Substitutions in a nanobody directed at a Devosiaceae response regulator

The starting design was a 117-residue nanobody modelled against a response regulator from Devosiaceae, possibly a single domain of that protein.

Target sequence: MTKPNIFEGRRILVIEDDYWIMMDMINELQERGAEIVGPFPTVQKAVEMLEEGPDPDGAILDINVQGLRSYAVADVLKEKKIPFLFATGYDKSEVPAAYEDVPVFQKPVTATQIASVLIGG

Starting nanobody: EVQLVESGGGLVQTGGSLRLSCTASGSLSSFIVMGWYRQVPGTQYELVAGISDEGSTYYEDSVKGRFTISRDNAKNTLYLQMNSLKPEDTGMYYCAGVRYFATSMSWGQGTQVTVSS

Residues are numbered sequentially along each chain, not by an antibody scheme. All structures and binding changes were predicted computationally, and none was measured in the lab.

The nanobody lay along a target helix. Its CDR1 and CDR2 gathered around target Tyr19, Trp20 and Met23, helped by framework Tyr37 and Leu47. In CDR3, Val98 rested on target Ile26 and Pro39, while Thr103 to Met105 met target Gln30. This design served as the first lead.

Trial 1 made Val33→Arg in CDR1, and the model expected binding to fall. The valine had nestled among target Tyr19, Trp20 and Met23, and the variant could not be placed reliably. A long, charged side chain probably suited this hydrophobic cluster poorly.

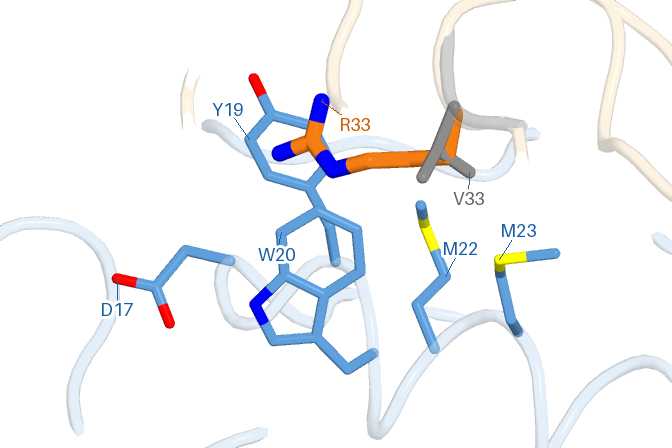
Val33→Arg laid onto the earlier pose near target Tyr19, Trp20 and Met23, with the old side chain gray, the new one orange and target residues blue. Only one of the repeated predictions is pictured each time, with dashes for its possible hydrogen bonds; the discussion ignores those that don't recur across predictions.

Trial 2 combined Gly50→Tyr and Ser52→Leu in CDR2 with Thr103→Tyr in CDR3, and there was reason to expect weaker binding. The original residues had respectively grazed target Trp20, rested on Tyr19 and made a backbone hydrogen bond to Gln30. No dependable pose emerged. All three replacements added bulk, so crowding was plausible.

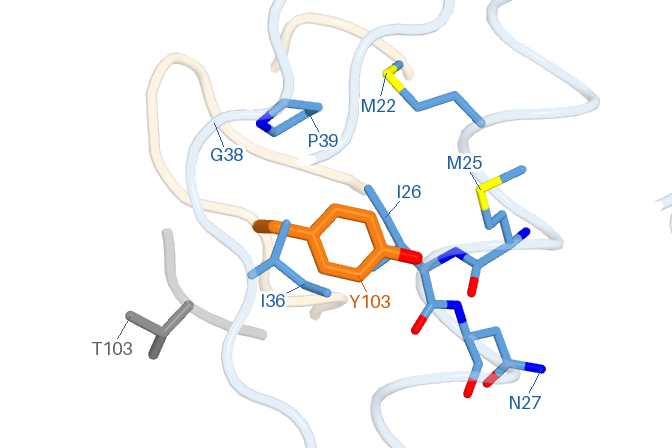
Thr103→Tyr laid onto the earlier pose near target Ile26, Ile36 and Gly38.

In trial 3, with Glu54→Asp and Thr103→Pro, predicted affinity held. The shorter acid kept the hydrogen bond to target Tyr19 and also lay against it, while proline preserved the backbone bond to target Gln30. The lead was not replaced.

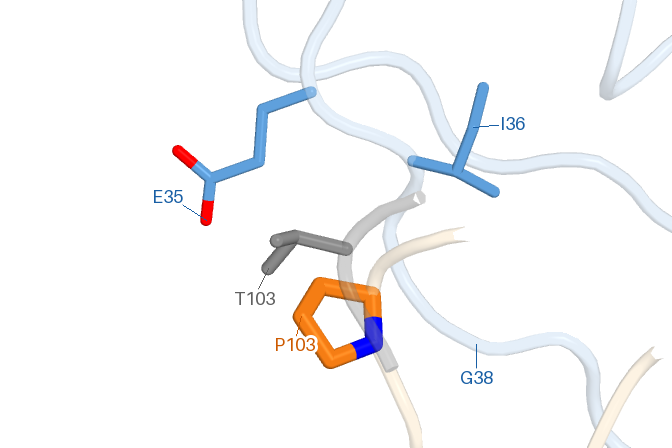
Thr103→Pro beside target Glu35, Ile36 and Gly38.

In trial 4, after Met105→Thr in CDR3, modelled binding was worse than that of the current lead. Methionine had stretched across target Met23, Ile26 and Asn27, its backbone bonded to Gln30. The variant's placement was uncertain, and a short, polar threonine probably could not cover the same surface.

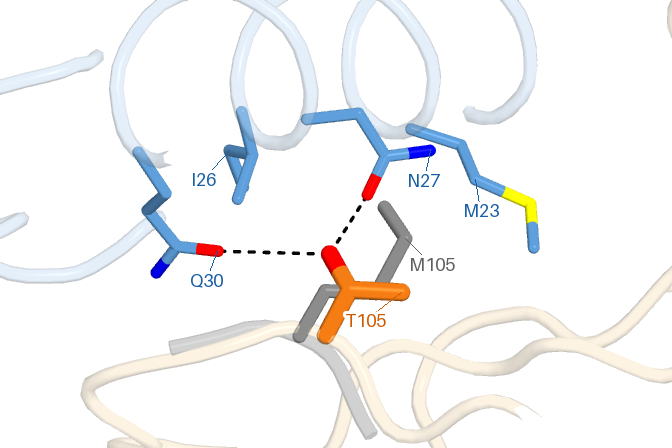
Met105→Thr with target Met23, Ile26, Asn27 and Gln30.

Trial 5 tested Met34→Tyr, Thr57→Gly and Ala102→Trp, one in each CDR. The computed verdict was a loss. The original residues had only brushed the target, at Met23, Trp20 and the Ile36–Gly38 stretch respectively. With no trustworthy pose, the contacts did not explain the result.

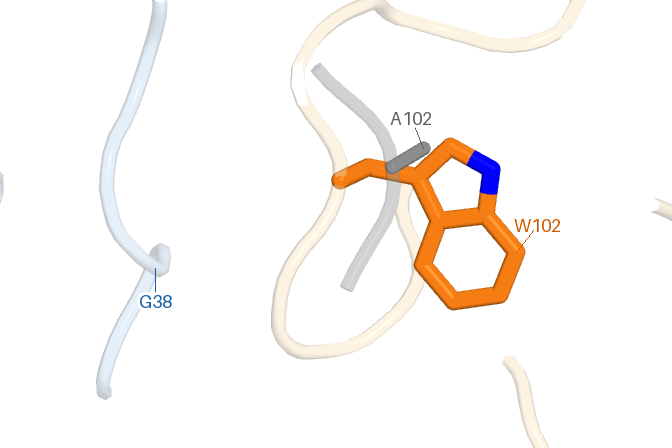
Ala102→Trp beside target Gly38.

In trial 6, Val33→Ile and Tyr58→Met were expected to lower affinity. Both original residues had leaned on target Trp20, and the variant found no convincing pose. Either substitution could have disturbed the fit around that ring.

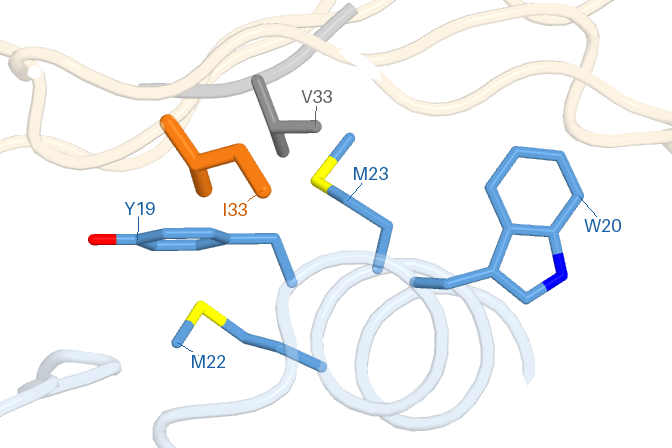
Val33→Ile with target Tyr19, Trp20 and Met23.

For trial 7, Tyr58→Lys in CDR2 with Phe101→Tyr in CDR3, the model expected binding to rise. Lysine still lay on target Trp20, although binder Leu47 lost that contact. Where phenylalanine had only skimmed target Gly38, Tyr101 made a backbone-to-backbone hydrogen bond with Pro39 and packed against Phe40 and Pro41. Binder Tyr100 also reached target Phe40. This hold on the target loop was a plausible cause, though neither substitution was tested alone. Both entered the lead.

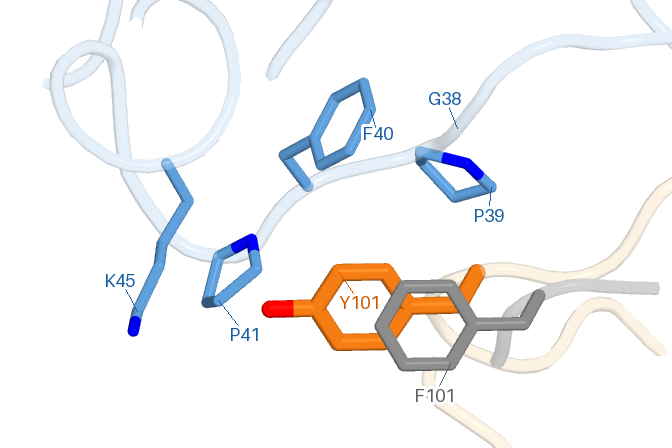
Phe101→Tyr along target Gly38, Pro39, Phe40 and Pro41.

Trial 8 combined Ile32→Ser, Gly35→Val and Ser52→Thr, and there was reason to expect much weaker binding. Ile32 had rested on target Tyr19 and Pro39, Ser52 on Tyr19, and Gly35 had just reached Met23. No reliable pose remained. Lost hydrophobic surface at binder position 32 or crowding at 35 could each have contributed.

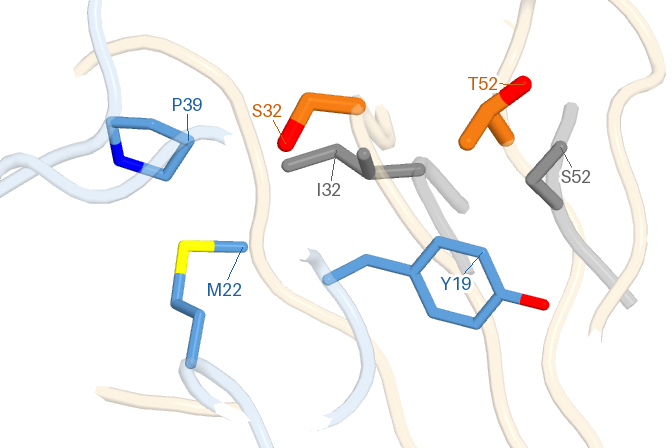
Ile32→Ser and Ser52→Thr near target Tyr19, Met22 and Pro39.

In trial 9, with Gly35→Arg alone, predicted affinity dropped sharply, and the nanobody could not be positioned with confidence. Together with the valine variant, this suggested that the glycine's slight contact with target Met23 marked a spot with little room for a side chain.

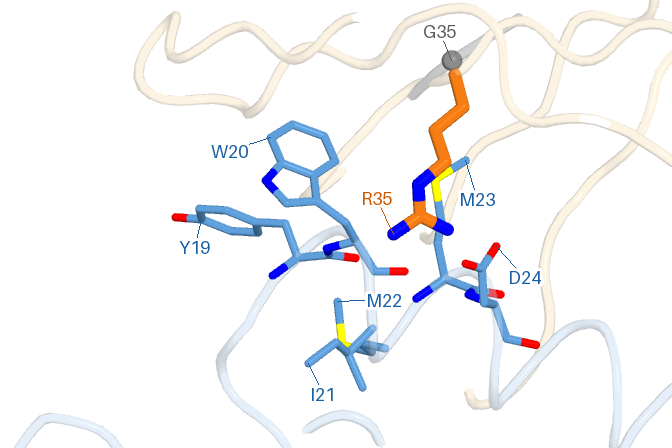
Gly35→Arg laid onto the earlier pose near target Trp20, Met23 and Asp24.

In trial 10, after Ser104→Gly in CDR3, modelled binding was better than that of the current lead. Serine had pressed on target Gln30, whereas glycine only grazed Ile26, Gln30 and Ile36. Added packing therefore did not explain the gain. Glycine may have let the loop bend or settle more comfortably, and it was carried forward.

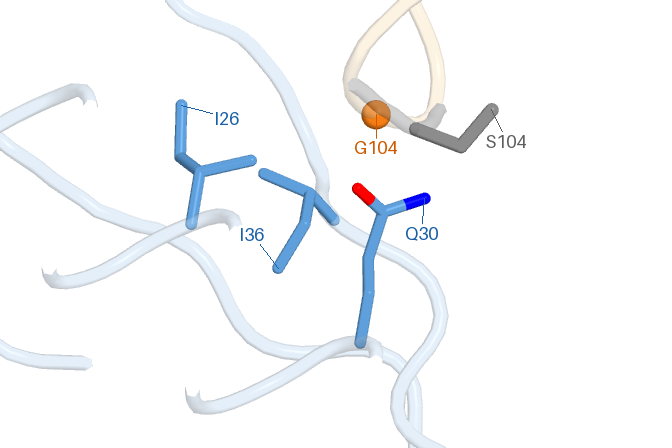
Ser104→Gly near target Ile26, Gln30 and Ile36.

Trial 11 tested Ile32→Leu, Ala102→Ser and Gly104→Asn. The computed verdict was a large loss. In the lead, Ile32 contacted target Tyr19, Met22 and Pro39, and the Ala102 backbone bonded to that of target Gly38. The variant had no dependable pose. Restoring a side chain at binder position 104 was one of three possible causes.

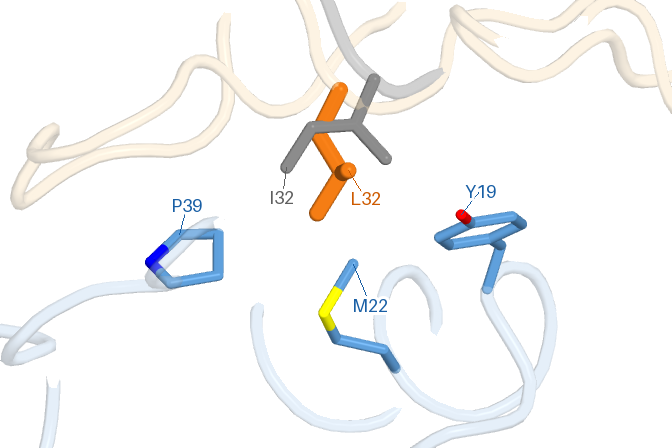
Ile32→Leu with target Tyr19, Met22 and Pro39.

In trial 12, Asp53→Lys, Val98→Ile and Thr103→Gly were expected to raise affinity. Lys53 gave up the aspartate's hydrogen bond to target Tyr19 and found no lasting partner. Ile98 kept target Pro39 and exchanged Ile26 for Met22 and Met23, while binder Ile32 lost Pro39. Thr103 had by then been resting on target Glu35 and pairing backbones with Ile36, whereas Gly103 paired with Gly38. Fuller hydrophobic packing and a more pliable loop may have helped, but their shares could not be separated. All three joined the lead.

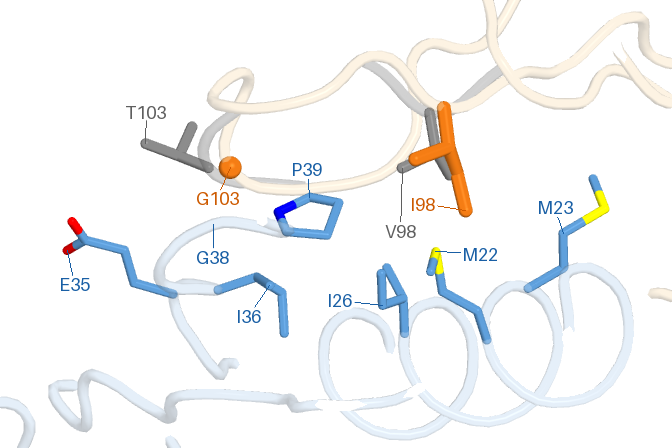
Val98→Ile and Thr103→Gly with target Met22, Met23, Ile36, Gly38 and Pro39.

For trial 13, Lys58→Val with Tyr101→Leu, the model expected binding to fall. Valine still touched target Trp20. Leucine retained the backbone bond to target Pro39 and the contact with Phe40 but missed Pro41, hinting that the broad aromatic ring mattered.

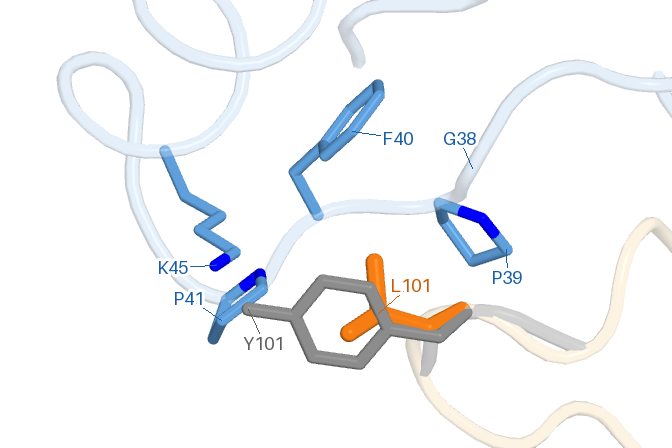
Tyr101→Leu beside target Pro39, Phe40 and Pro41.

Trial 14 paired Val33→Ile with Tyr100→Val, and there was reason to expect weaker binding. Isoleucine kept all the valine's partners, but Val100 reached only target Pro41, where tyrosine had also covered Pro39 and Phe40. Binder Ile98 gained target Ile26, and binder Glu54 lost its bond to Tyr19. Reduced coverage of the target loop seemed the likelier cause.

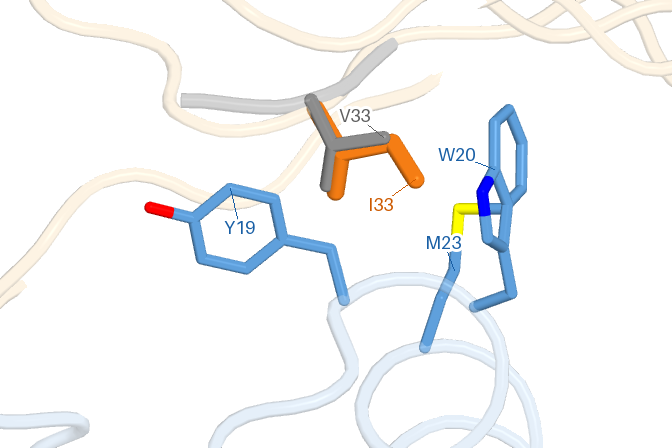
Val33→Ile among target Tyr19, Trp20 and Met23.

In trial 15, with Ile98→Met and Gly104→Gln, predicted affinity decreased. Methionine added target Tyr19 and Ile26 to its partners, and binder Tyr37 gained a hydrogen bond to Asn27. However, Gln104 only brushed target Ile26 and Gln30, and binder Ala102 lost its backbone bond to Gly38. A displaced CDR3 may have outweighed the new contacts.

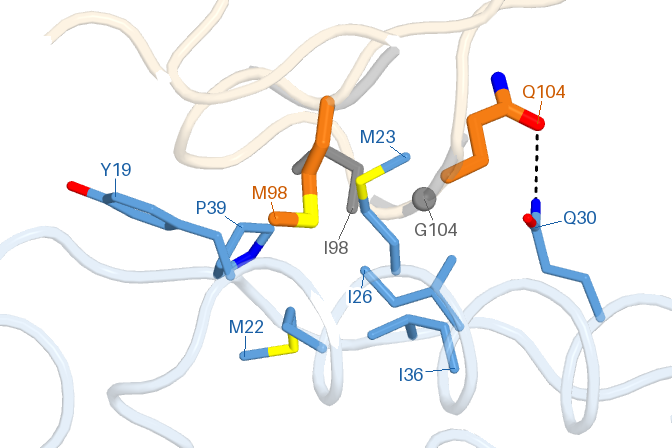
Ile98→Met and Gly104→Gln with target Tyr19, Met22, Met23, Ile26, Gln30 and Pro39.

In trial 16, after Gly104→Pro alone, modelled binding was worse than that of the current lead. Proline packed on target Gln30, as serine once had. Both fared worse than glycine, suggesting that this position needed backbone freedom or space more than contact.

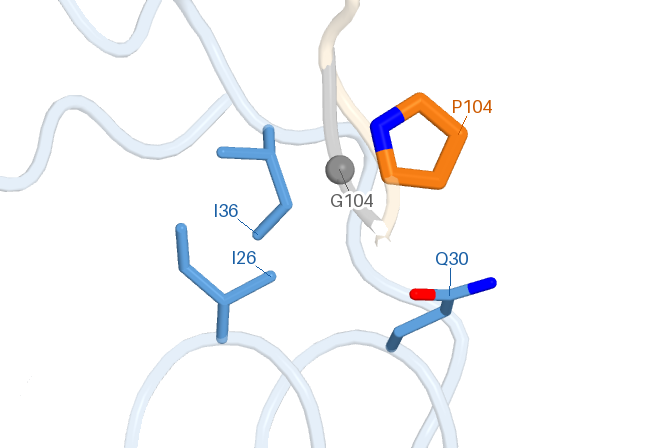
Gly104→Pro near target Ile26, Gln30 and Ile36.

Trial 17 tested Ala96→Ile at the base of CDR3. The computed verdict was neutral. A glancing contact with target Met23 became real packing without evident benefit, and the lead kept its alanine.

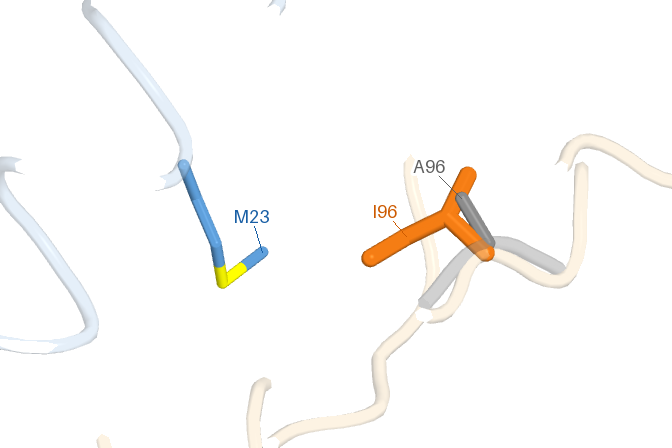
Ala96→Ile beside target Met23.

In trial 18, Val33→Thr and Tyr100→Gln were expected to lower affinity greatly. Threonine kept target Tyr19 and Met23 but lost Trp20, and glutamine retained only Pro41 of the tyrosine's three partners. Making both positions more polar probably weakened two hydrophobic patches at once.

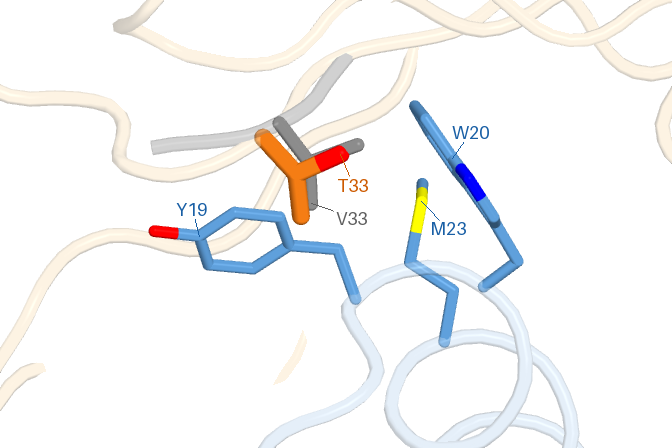
Val33→Thr with target Tyr19, Trp20 and Met23.

For trial 19, Ser52→Tyr with Tyr101→Gln, the model expected binding to fall steeply. Tyr52 still met target Tyr19, and Gln101 kept the Pro39 bond and Phe40 contact but, like leucine, lost Pro41. Binder Leu47 gained target Trp20 and Met23, while Val33 lost Trp20, Glu54 its bond to Tyr19, and Ala102 its bond to Gly38. Such scattered changes suggested that the whole nanobody had shifted.

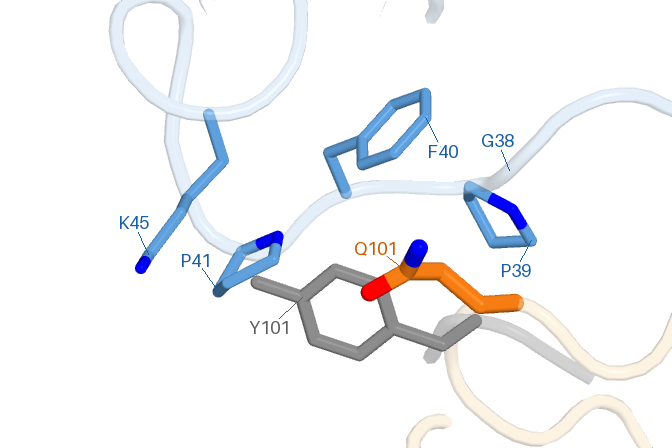
Tyr101→Gln beside target Pro39, Phe40 and Pro41.

The best design was the lead from trial 12, carrying Asp53→Lys, Tyr58→Lys, Val98→Ile, Phe101→Tyr, Thr103→Gly and Ser104→Gly. It was predicted to bind far better than the start, with a confidently modelled interface.

Final nanobody: EVQLVESGGGLVQTGGSLRLSCTASGSLSSFIVMGWYRQVPGTQYELVAGISKEGSTKYEDSVKGRFTISRDNAKNTLYLQMNSLKPEDTGMYYCAGIRYYAGGMSWGQGTQVTVSS

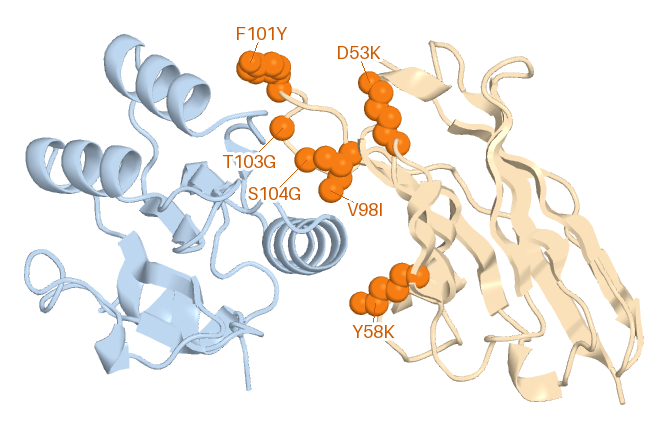
The final complex, with the target pale blue, the binder pale orange and side chains that differ from the start shown as orange spheres.

The predictions favored a binder that held both the target's helix and its Gly38–Pro41 loop. On the helix, target Tyr19, Trp20, Met22 and Met23 were best served by compact hydrophobic residues, Ile32, Val33 and Ile98. Around these, a small Ser52 and an acid at binder position 54 met target Tyr19, Lys58 lay on Trp20, and Tyr37 and Trp107 met Met23 and Asn27. Binder Met105 supplied a long nonpolar side chain for target Met23 and a backbone bond to Gln30. On the loop, the predictions favored tyrosines at binder positions 100 and 101 over target Phe40 and Pro41, with backbone hydrogen bonds from residues 101 to 103 to target Pro39 and Gly38. Support for the tyrosines came only from combined substitutions.

Single substitutions gave the clearest evidence, favoring glycine at binder position 104 and disfavoring arginine at 33 or 35 and threonine at 105. Variants that gave up either CDR3 tyrosine or enlarged Ser52 also fared worse, always alongside other changes. Extra contacts alone did not ensure stronger predicted binding, and the model preferred a close fit that kept CDR3 paired with the target's backbone.